# Design review: a two-helix minibinder against a DUF2147 domain protein

The target is a DUF2147 domain-containing protein from Flavobacteriales, and the sequence below may be only one domain of it. The site poses a mixed chemical problem. L64, M66, F57 and F82 offer greasy surface, Y80 adds an aromatic ring, and around them lie polar groups (N40, S50, S52, N62, H79) and charged ones (D38, R85, R109). A binder has to cover the greasy part without stranding the polar and charged parts.

Target sequence: MKPLTKHAKKSFILLTLILTVLGTGQIQAQGFSPKDLDGNWTRNDGMMISISGTGTFEEGGNALVMSVGQSGWPASTAHYAFKYREIKYVQGNTWKGINYRHRTETNARVKDGEAIFVMSNDKKSFKASGYTYIKN

Starting design, a 69-residue minibinder: NNSSESDEEKKALLEFLKAIQKILFKMLMELDKNKDNPSEETEALKAIIMAMMAIVYDMIERIEEELAQ

A model of the two together, with the target as the first chain:
Amino acid sequence: MKPLTKHAKKSFILLTLILTVLGTGQIQAQGFSPKDLDGNWTRNDGMMISISGTGTFEEGGNALVMSVGQSGWPASTAHYAFKYREIKYVQGNTWKGINYRHRTETNARVKDGEAIFVMSNDKKSFKASGYTYIKN
Amino acid sequence: NNSSESDEEKKALLEFLKAIQKILFKMLMELDKNKDNPSEETEALKAIIMAMMAIVYDMIERIEEELAQ
């Protein structure tokens, strides 16, 4: 193994620094953390939810209904009922949780299977349960 | 098979839980008022309050279901 030439050593150091900066920048630009879903969101029919605890609890986070919009949920559910529960980070830009829907016949919020949350790269929107949510 | 609680006791508990629910929501809103870059402590407290709200919501639903029988 021969020592590197003076020029080759400088080029190697410079290339390593460039790769480190580019790698760091790419990781920063595309990285997601469990808490990225937390916050206040409005979906396309005007329902507003507040999500908290997605990075805090093993049981997952909760999505409290803040406003019902034109969702068909009764106005009395705002501030008290949950649209999603047990929201857990999966990987990449994806979370999953338990979906709830309003059943008019019984005036009840009932479990309606699993919701998959897919966040945009800029973290300003996500899609879940057939809706697009925009960060407030 | 509820041998220990009357409907009147359930209604009193329900009123109490609904009052707790309102207090928890007010606490949640107070945390949001000062949120221009909330601390990790503030975010953790919001998560705890919302988890408590979920528990209280479930308790209320159970009592309402029992009273409807």
């Amino acid at each position: 193994m021969k020592p590197l030439t003076k020029h080759a050593k400088k080029s190697f150091i410079l290339l390593t620094l460039i790769l480190t900066v580019l790698g760091t920048g790419q990781i920063q630009a595309q990285g997601f953390s469990p808490k990225d879903l937390d916050g206040n969101w409005t979906r396309n029919d005007g329902m507003m939810i507040s999500i908290s605890g997605t990075g805090t609890f093993e049981e997952g986070g909760n999505a409290l209904v803040m406003s019902v919009g034109q969702s068909g949920w009764p106005a009395s559910t705002a501030h008290y009922a949950f649209k999603y529960r047990e929201i857990k980070y999966v990987q990449g830009n994806t979370w999953k949780g338990i979906n709830y829907r309003h059943r008019t016949e019984t005036n009840a919020r009932v479990k309606d299977g699993e919701a998959i949350f897919v966040m945009s790269n800029d973290k300003k929107s996500f899609k879940a349960s057939g809706y697009t949510y925009i960060k407030n | 098979n509820n041998s220990s609680e009357s409907d009147e006791e359930k209604k009193a508990l329900l009123e109490f839980l609904k009052a707790i629910q309102k207090i928890l929501f007010k606490m949640l809103m107070e945390l949001d008022k000062n949120k221009d870059n909330p601390s990790e402590e503030t975010e953790a407290l919001k998560a705890i309050i919302m988890a408590m709200m979920a528990i209280v919501y479930d308790m209320i639903e159970r009592i309402e279901e029992e009273l409807a029988q």

In the starting model, two binder helices lay on this surface. Helix 1 placed F25 on L64, M66 and H79, with Q21 and K22 on Y80. Helix 2 placed M50 across S50, S52, N62, L64 and F82, A47 and A51 against F57, and Y57 and D58 near R109 and R85. E43 sat close to D38, a like charge.

All structures and all binding outcomes here were computed; none was measured.

## 1. Q21->W + A47->F

The Q21->W + A47->F candidate was predicted to be strongly destabilizing for binding. In the starting design, Q21 on helix 1 lay on the target's Y80, and A47 on helix 2 sat against T56 and F57. The model gave no reliable placement for either new side chain, so their contacts cannot be compared. Both are much larger than what they replaced, and crowding is a plausible cause. The starting design remained the best so far.

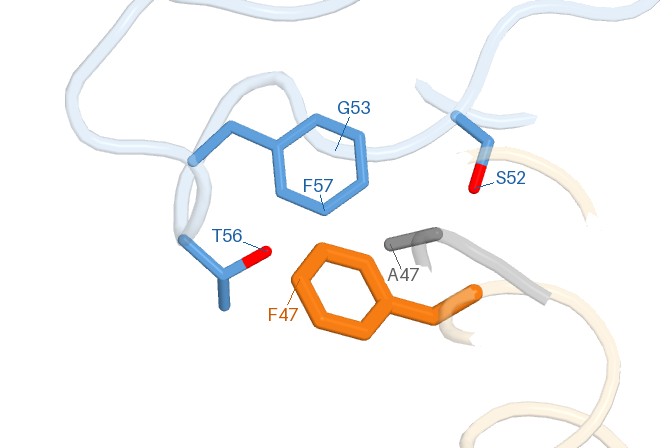
Close-up of A47->F near the target's S52, G53, T56 and F57, with the old side chain in gray, the new one in orange and the target in blue. Throughout, dashed lines are the polar contacts of just the one model drawn; only those that persist from model to model count as bonds in the text.

## 2. K22->Q + A51->L

The affinity of the K22->Q + A51->L candidate was estimated to be lower than that of the best design so far. K22, on helix 1, had rested on the target's Y80; Q22 made no lasting contact. On helix 2, L51 still covered F57, as A51 had, but neighboring M50 lost its contact with N62. The larger leucine may have disturbed M50, though the two mutations were not separated. The starting design stayed in place.

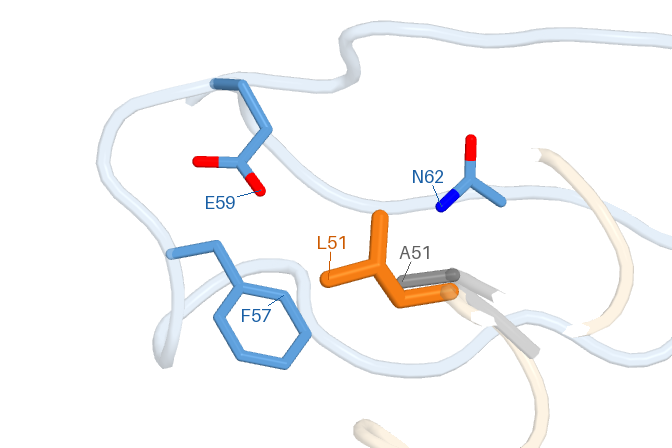
Close-up of A51->L with the target's F57, E59 and N62.

## 3. K22->L + A51->I

The predicted effect of K22->L + A51->I on binding was detrimental. L22 only grazed the target's Y80, where K22 had lain against it. I51 kept the contact with F57, yet M50 again lost N62. A branched side chain in place of alanine may be too bulky here, but the change at 22 could also have contributed. Neither mutation was kept.

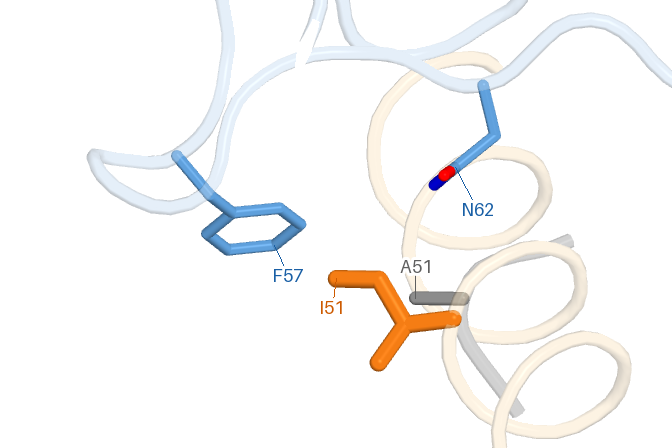
Close-up of A51->I with the target's F57 and N62.

## 4. L28->F + I49->V

With L28->F + I49->V, affinity for the target was predicted to increase. L28, on helix 1, had only brushed the target's L64, whereas F28 lay against S50 and M66. Position 49, on helix 2, had no lasting target contact before or after. The binder's D32 also gained an H-bond to N40. The larger aromatic surface at 28 probably helped, although the pair was not split. Both mutations were carried forward.

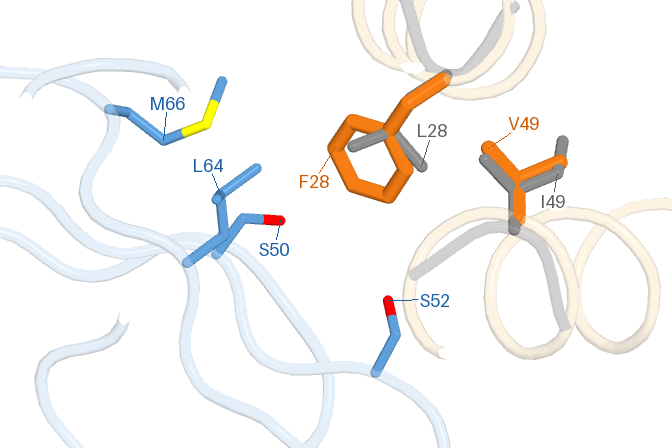
Close-up of L28->F and I49->V with the target's S50, S52, L64 and M66.

## 5. M50->R + E61->Q

Incorporating M50->R + E61->Q was predicted to reduce affinity by a large margin. M50 sat mid-interface on helix 2, touching the target's S50, S52, N62, L64 and F82. R50 gained H-bonds to S50 and N62 and kept much of the packing, adding F57. Meanwhile F28 lost S50 and M66, and D32 lost its H-bond to N40. Position 61 merely grazed R109 either way. A likely cost was placing a positive charge against greasy L64 and F82. The best design so far was unchanged.

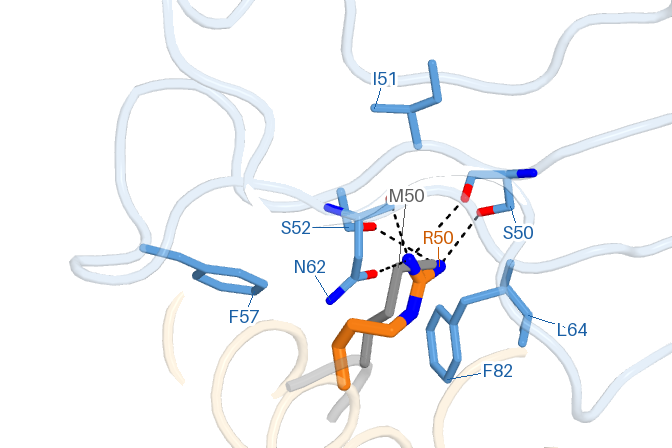
Close-up of M50->R with the target's S50, I51, S52, F57, N62, L64 and F82.

## 6. Q21->M + M50->F

Given Q21->M + M50->F, the candidate was expected to fall far short of the best design so far in binding the target. M21 stayed on the target's Y80, as Q21 had. F50 touched the same five residues as M50, and E61 even gained a salt bridge with R85. The contacts therefore don't explain the large predicted loss. Neither mutation was kept.

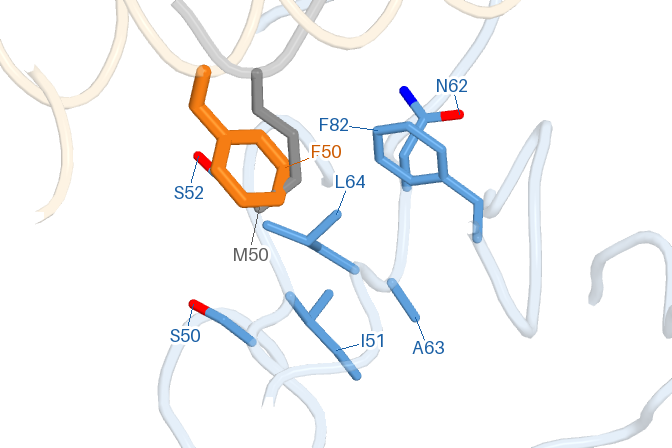
Close-up of M50->F with the target's S50, I51, S52, N62, A63, L64 and F82.

## 7. A54->G + Y57->F

The A54->G + Y57->F candidate was predicted to be neutral for binding. On helix 2, G54 only grazed the target's F82 and R85, where A54 had rested on F82. F57 kept Y80, A81 and F82 and added Y100 and R109. Elsewhere, Q21 gained an H-bond to the backbone of H79, while F28 and M29 both lost M66. These gains and losses may have offset one another. With no predicted advantage, the pair was not carried forward.

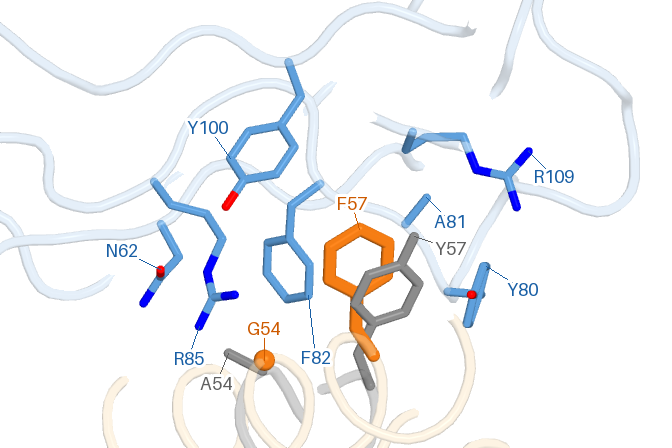
Close-up of Y57->F and A54->G with the target's N62, Y80, A81, F82, R85, Y100 and R109.

## 8. I48->E + D58->Y

The affinity of the I48->E + D58->Y candidate was estimated to be far lower than that of the best design so far. D58, on helix 2, had formed a salt bridge with the target's R85; Y58 scarcely met it. Y57 partly filled in, packing on R85 and H-bonding to R109. At 48, glutamate lay against F57, which isoleucine had only grazed. Losing the negative charge opposite R85 is a likely part of the cost. Both original residues stayed.

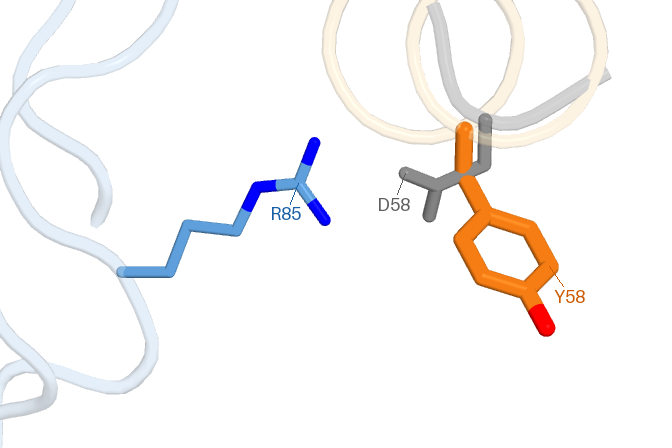
Close-up of D58->Y with the target's R85.

## 9. D32->F + E61->G

The effect of D32->F + E61->G on binding was predicted to be strongly detrimental. D32, near the end of helix 1, had H-bonded to the target's N40; F32 packed against N40 instead. G61 grazed R109 much as E61 had. F28 moved from S50 to L64, and M29 lost M66. A greasy ring is probably a poor substitute for a polar partner at N40. The best design so far held.

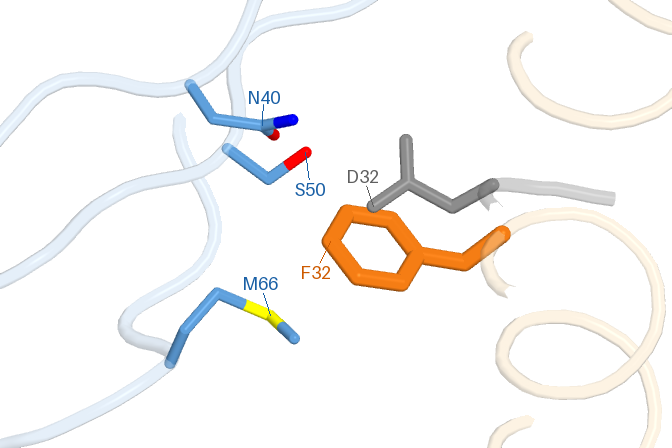
Close-up of D32->F with the target's N40, S50 and M66.

## 10. A12->K + K35->P

With A12->K + K35->P, affinity for the target was predicted to increase. Position 12, on helix 1, had no lasting target contact before or after, and position 35, in the loop between the helices, grazed N40 in both models. The one recorded gain was an H-bond from the binder's Y57 to R109. Proline may have stiffened the loop, but the contacts don't establish that. Both mutations were carried forward.

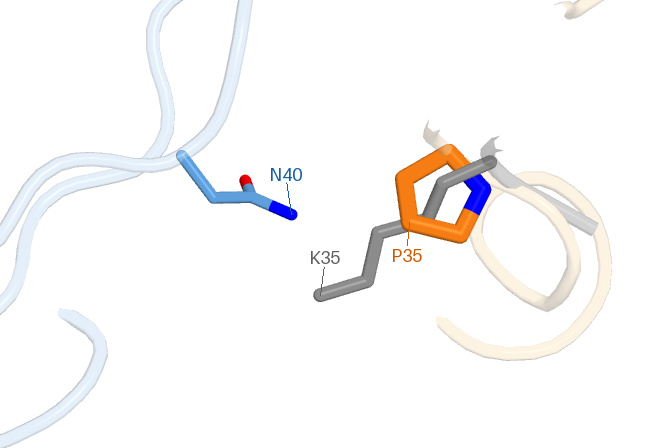
Close-up of K35->P with the target's N40.

## 11. S3->N + M50->V

Incorporating S3->N + M50->V was predicted not to alter affinity appreciably. Position 3 lay away from the target. V50 kept N62 and F82 but gave up S50, S52 and L64, and A47 exchanged T56 for S52. Valine is smaller than methionine but still greasy, which may be why the lost contacts cost little. The best design so far kept S3 and M50.

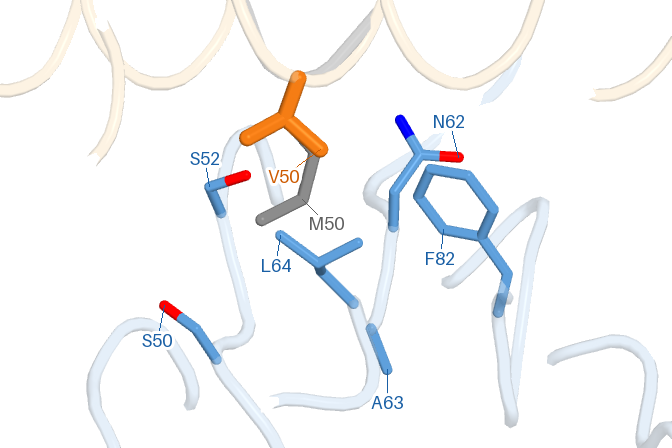
Close-up of M50->V with the target's S50, S52, N62, A63, L64 and F82.

## 12. E43->D + A47->H

Given E43->D + A47->H, the candidate was expected to fall short of the best design so far in binding the target. D43 gained a salt bridge with the target's K35, which E43 had only grazed. H47 formed H-bonds to D38, S52 and the backbone of G53, and packed on S52, G53, T56 and F57, far more than A47 had touched. The added contacts don't explain the predicted loss. Neither mutation was kept.

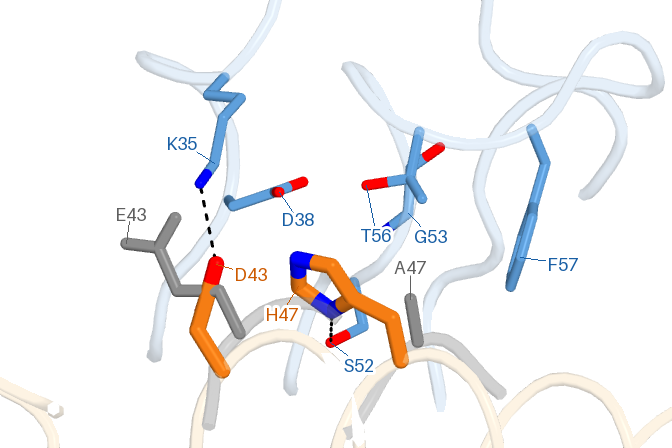
Close-up of A47->H and E43->D with the target's K35, D38, S52, G53, T56 and F57.

## 13. K11->R + E64->K

The K11->R + E64->K candidate was predicted to be stabilizing for binding. Position 11, on helix 1, had no lasting target contact in either model. K64, late on helix 2, came near the target's R109, a like charge that would not be expected to help. Around Y80, however, E61 gained an H-bond and I60 gained packing, while Q21 H-bonded to the backbone of H79. Those gains may account for the improvement. Both mutations were carried forward.

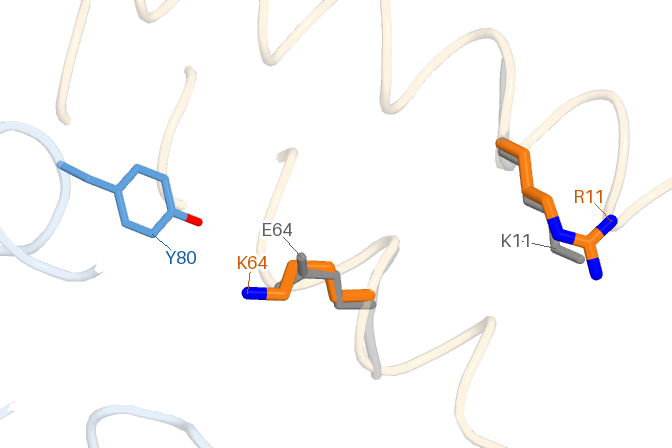
Close-up of E64->K and K11->R with the target's Y80.

## 14. A47->S + E61->R

The affinity of the A47->S + E61->R candidate was estimated to be far lower than that of the best design so far. By now E61 H-bonded to the target's Y80, packed on it and formed a salt bridge with R109, while A47 still met T56 and F57. Neither new side chain could be placed reliably. Reversing the charge opposite R109 is a likely problem, but the effect of serine at 47 was not isolated. The best design so far stood.

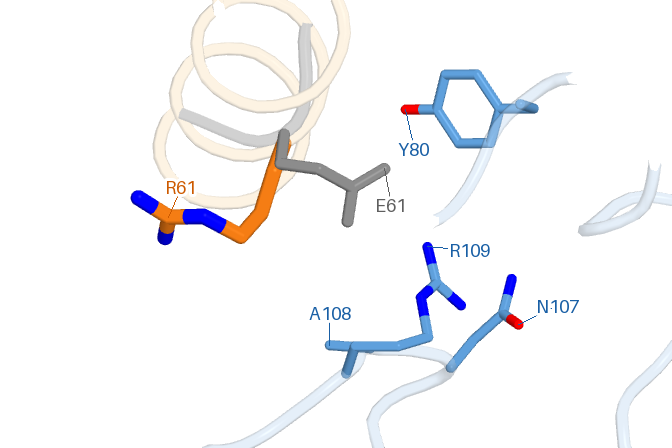
Close-up of E61->R, with the variant laid onto the earlier design's pose, and the target's Y80, N107, A108 and R109.

## 15. M50->Y + M53->L

The effect of M50->Y + M53->L on binding was predicted to be strongly detrimental. The binder settled in a different pose. Y50 met the target's L64, H79 and Y80 and H-bonded to the backbone of V65, giving up S50, S52, N62 and F82. L53 only grazed L64 and M66, where M53 had packed on L64. Tyrosine's extra bulk at 50 may have forced the shift. Neither mutation was kept.

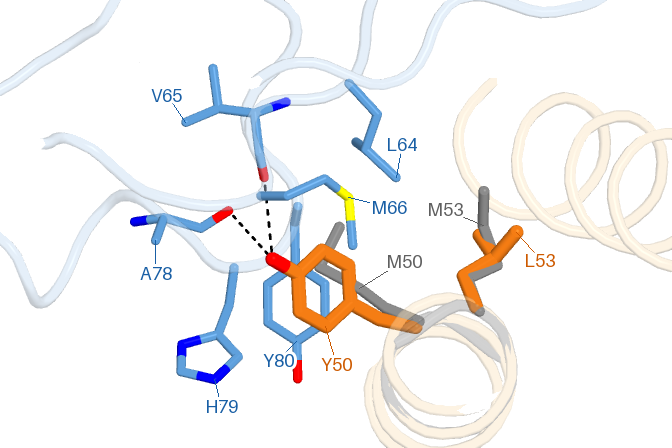
Close-up of M50->Y and M53->L, with the old binder laid onto the new pose, and the target's L64, V65, M66, A78, H79 and Y80.

## 16. A47->L + E61->W

With A47->L + E61->W, affinity for the target was predicted to decrease sharply. L47 kept T56 and F57 and added S52. W61 packed on N107, A108 and R109 but lost E61's H-bond to Y80 and salt bridge with R109. D58 made a new salt bridge with R109, while Q21 lost its H-bond at H79. Tryptophan could not replace glutamate's negative charge, a likely part of the cost. Both original residues stayed.

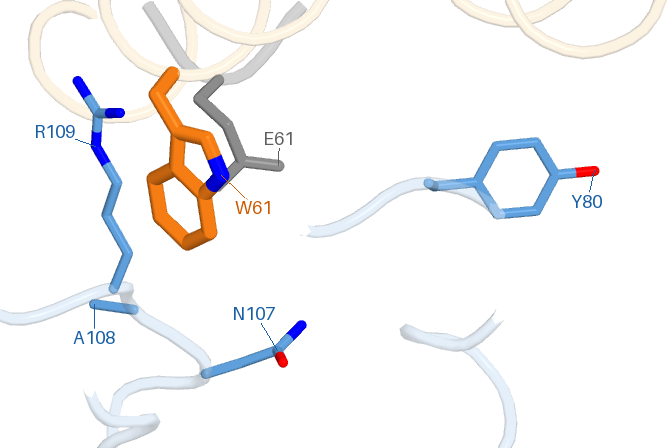
Close-up of E61->W with the target's Y80, N107, A108 and R109.

## 17. F25->I + D32->H

Incorporating F25->I + D32->H was predicted to reduce affinity greatly. F25, central on helix 1, had covered the target's L64, M66 and H79; I25 packed on Y80 instead. H32 moved onto M66, losing D32's H-bond to N40, and Q21 lost its contacts with H79 and Y80. F28 picked up L64 and M66, evidently without full compensation. Isoleucine's smaller, nonaromatic side chain may suit this patch less well. The best design so far was unchanged.

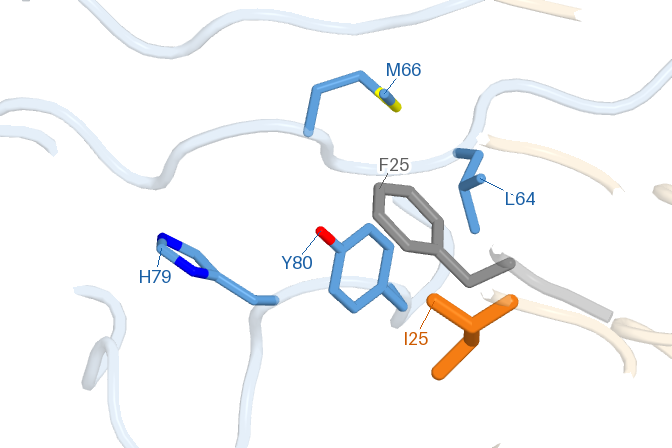
Close-up of F25->I with the target's L64, M66, H79 and Y80.

## 18. F25->E + K64->E

Given F25->E + K64->E, the candidate was expected to fall short of the best design so far in binding the target. E25 H-bonded to H79 and packed on H79 and Y80, but left L64 and M66, which F28 then covered. The second mutation undid the earlier change at 64, removing the like charge near R109. A charged side chain is probably a poor match for the greasy patch under position 25, though the reversal at 64 may also have mattered. Neither mutation was kept.

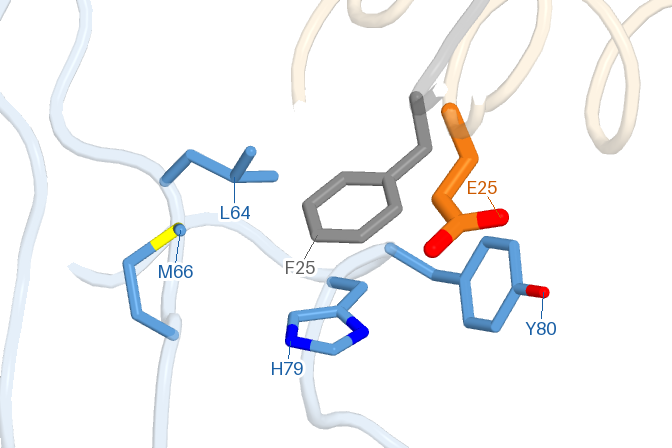
Close-up of F25->E with the target's L64, M66, H79 and Y80.

## The overall best design

The best design overall was the candidate from section 13. It carries K11->R, A12->K, L28->F, K35->P, I49->V and E64->K, and is predicted to bind far more strongly than the starting design.

Final sequence: NNSSESDEEKRKLLEFLKAIQKILFKMFMELDKNPDNPSEETEALKAIVMAMMAIVYDMIERIKEELAQ

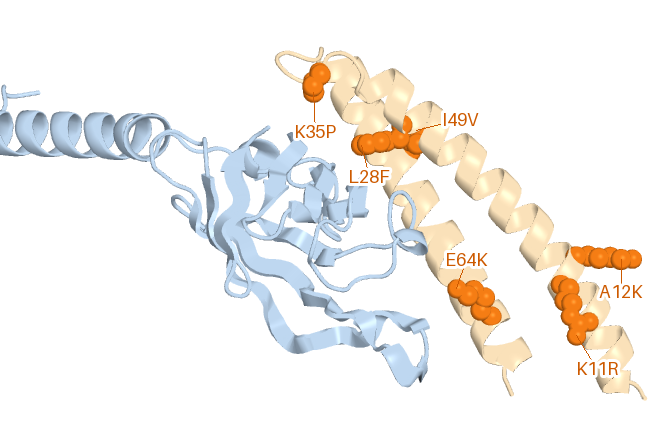
The whole final complex, with the target in pale blue, the binder in pale orange, and the side chains that differ from the start as orange spheres.

## What this target wants from a binder

The predictions favor a greasy center with polar and charged partners at its edges. On helix 1, they favor phenylalanine at 25 over L64, M66 and H79; isoleucine and glutamate both came out worse, each alongside another mutation. Phenylalanine at 28 came with a predicted gain, and aspartate at 32 suits N40 better than phenylalanine or histidine appeared to.

On helix 2, position 50 favors a flexible or small greasy side chain. Methionine was retained and valine looked equivalent, while arginine, phenylalanine and tyrosine all came in candidates predicted to be far worse. Alanine is the safest choice at 47 and 51: no replacement there accompanied a gain, even when it added contacts. Negative charge is favored at 58, facing R85, and at 61, facing R109 and Y80. Tyrosine at 57 fits the Y80 to F82 stretch, though phenylalanine seemed tolerable alongside glycine at 54.

What to avoid, then, is charge over L64 and M66, bulk at 47, 50 and 51, and loss of the acids near the arginines. These lessons keep some doubt, because every candidate combined two mutations. Nor were added contacts a reliable guide: several candidates gained H-bonds or packing and were still predicted to bind less well. The gains that came with changes at 11, 12, 35, 49 and 64 are not clearly explained by direct contacts, so those positions would be worth testing one at a time.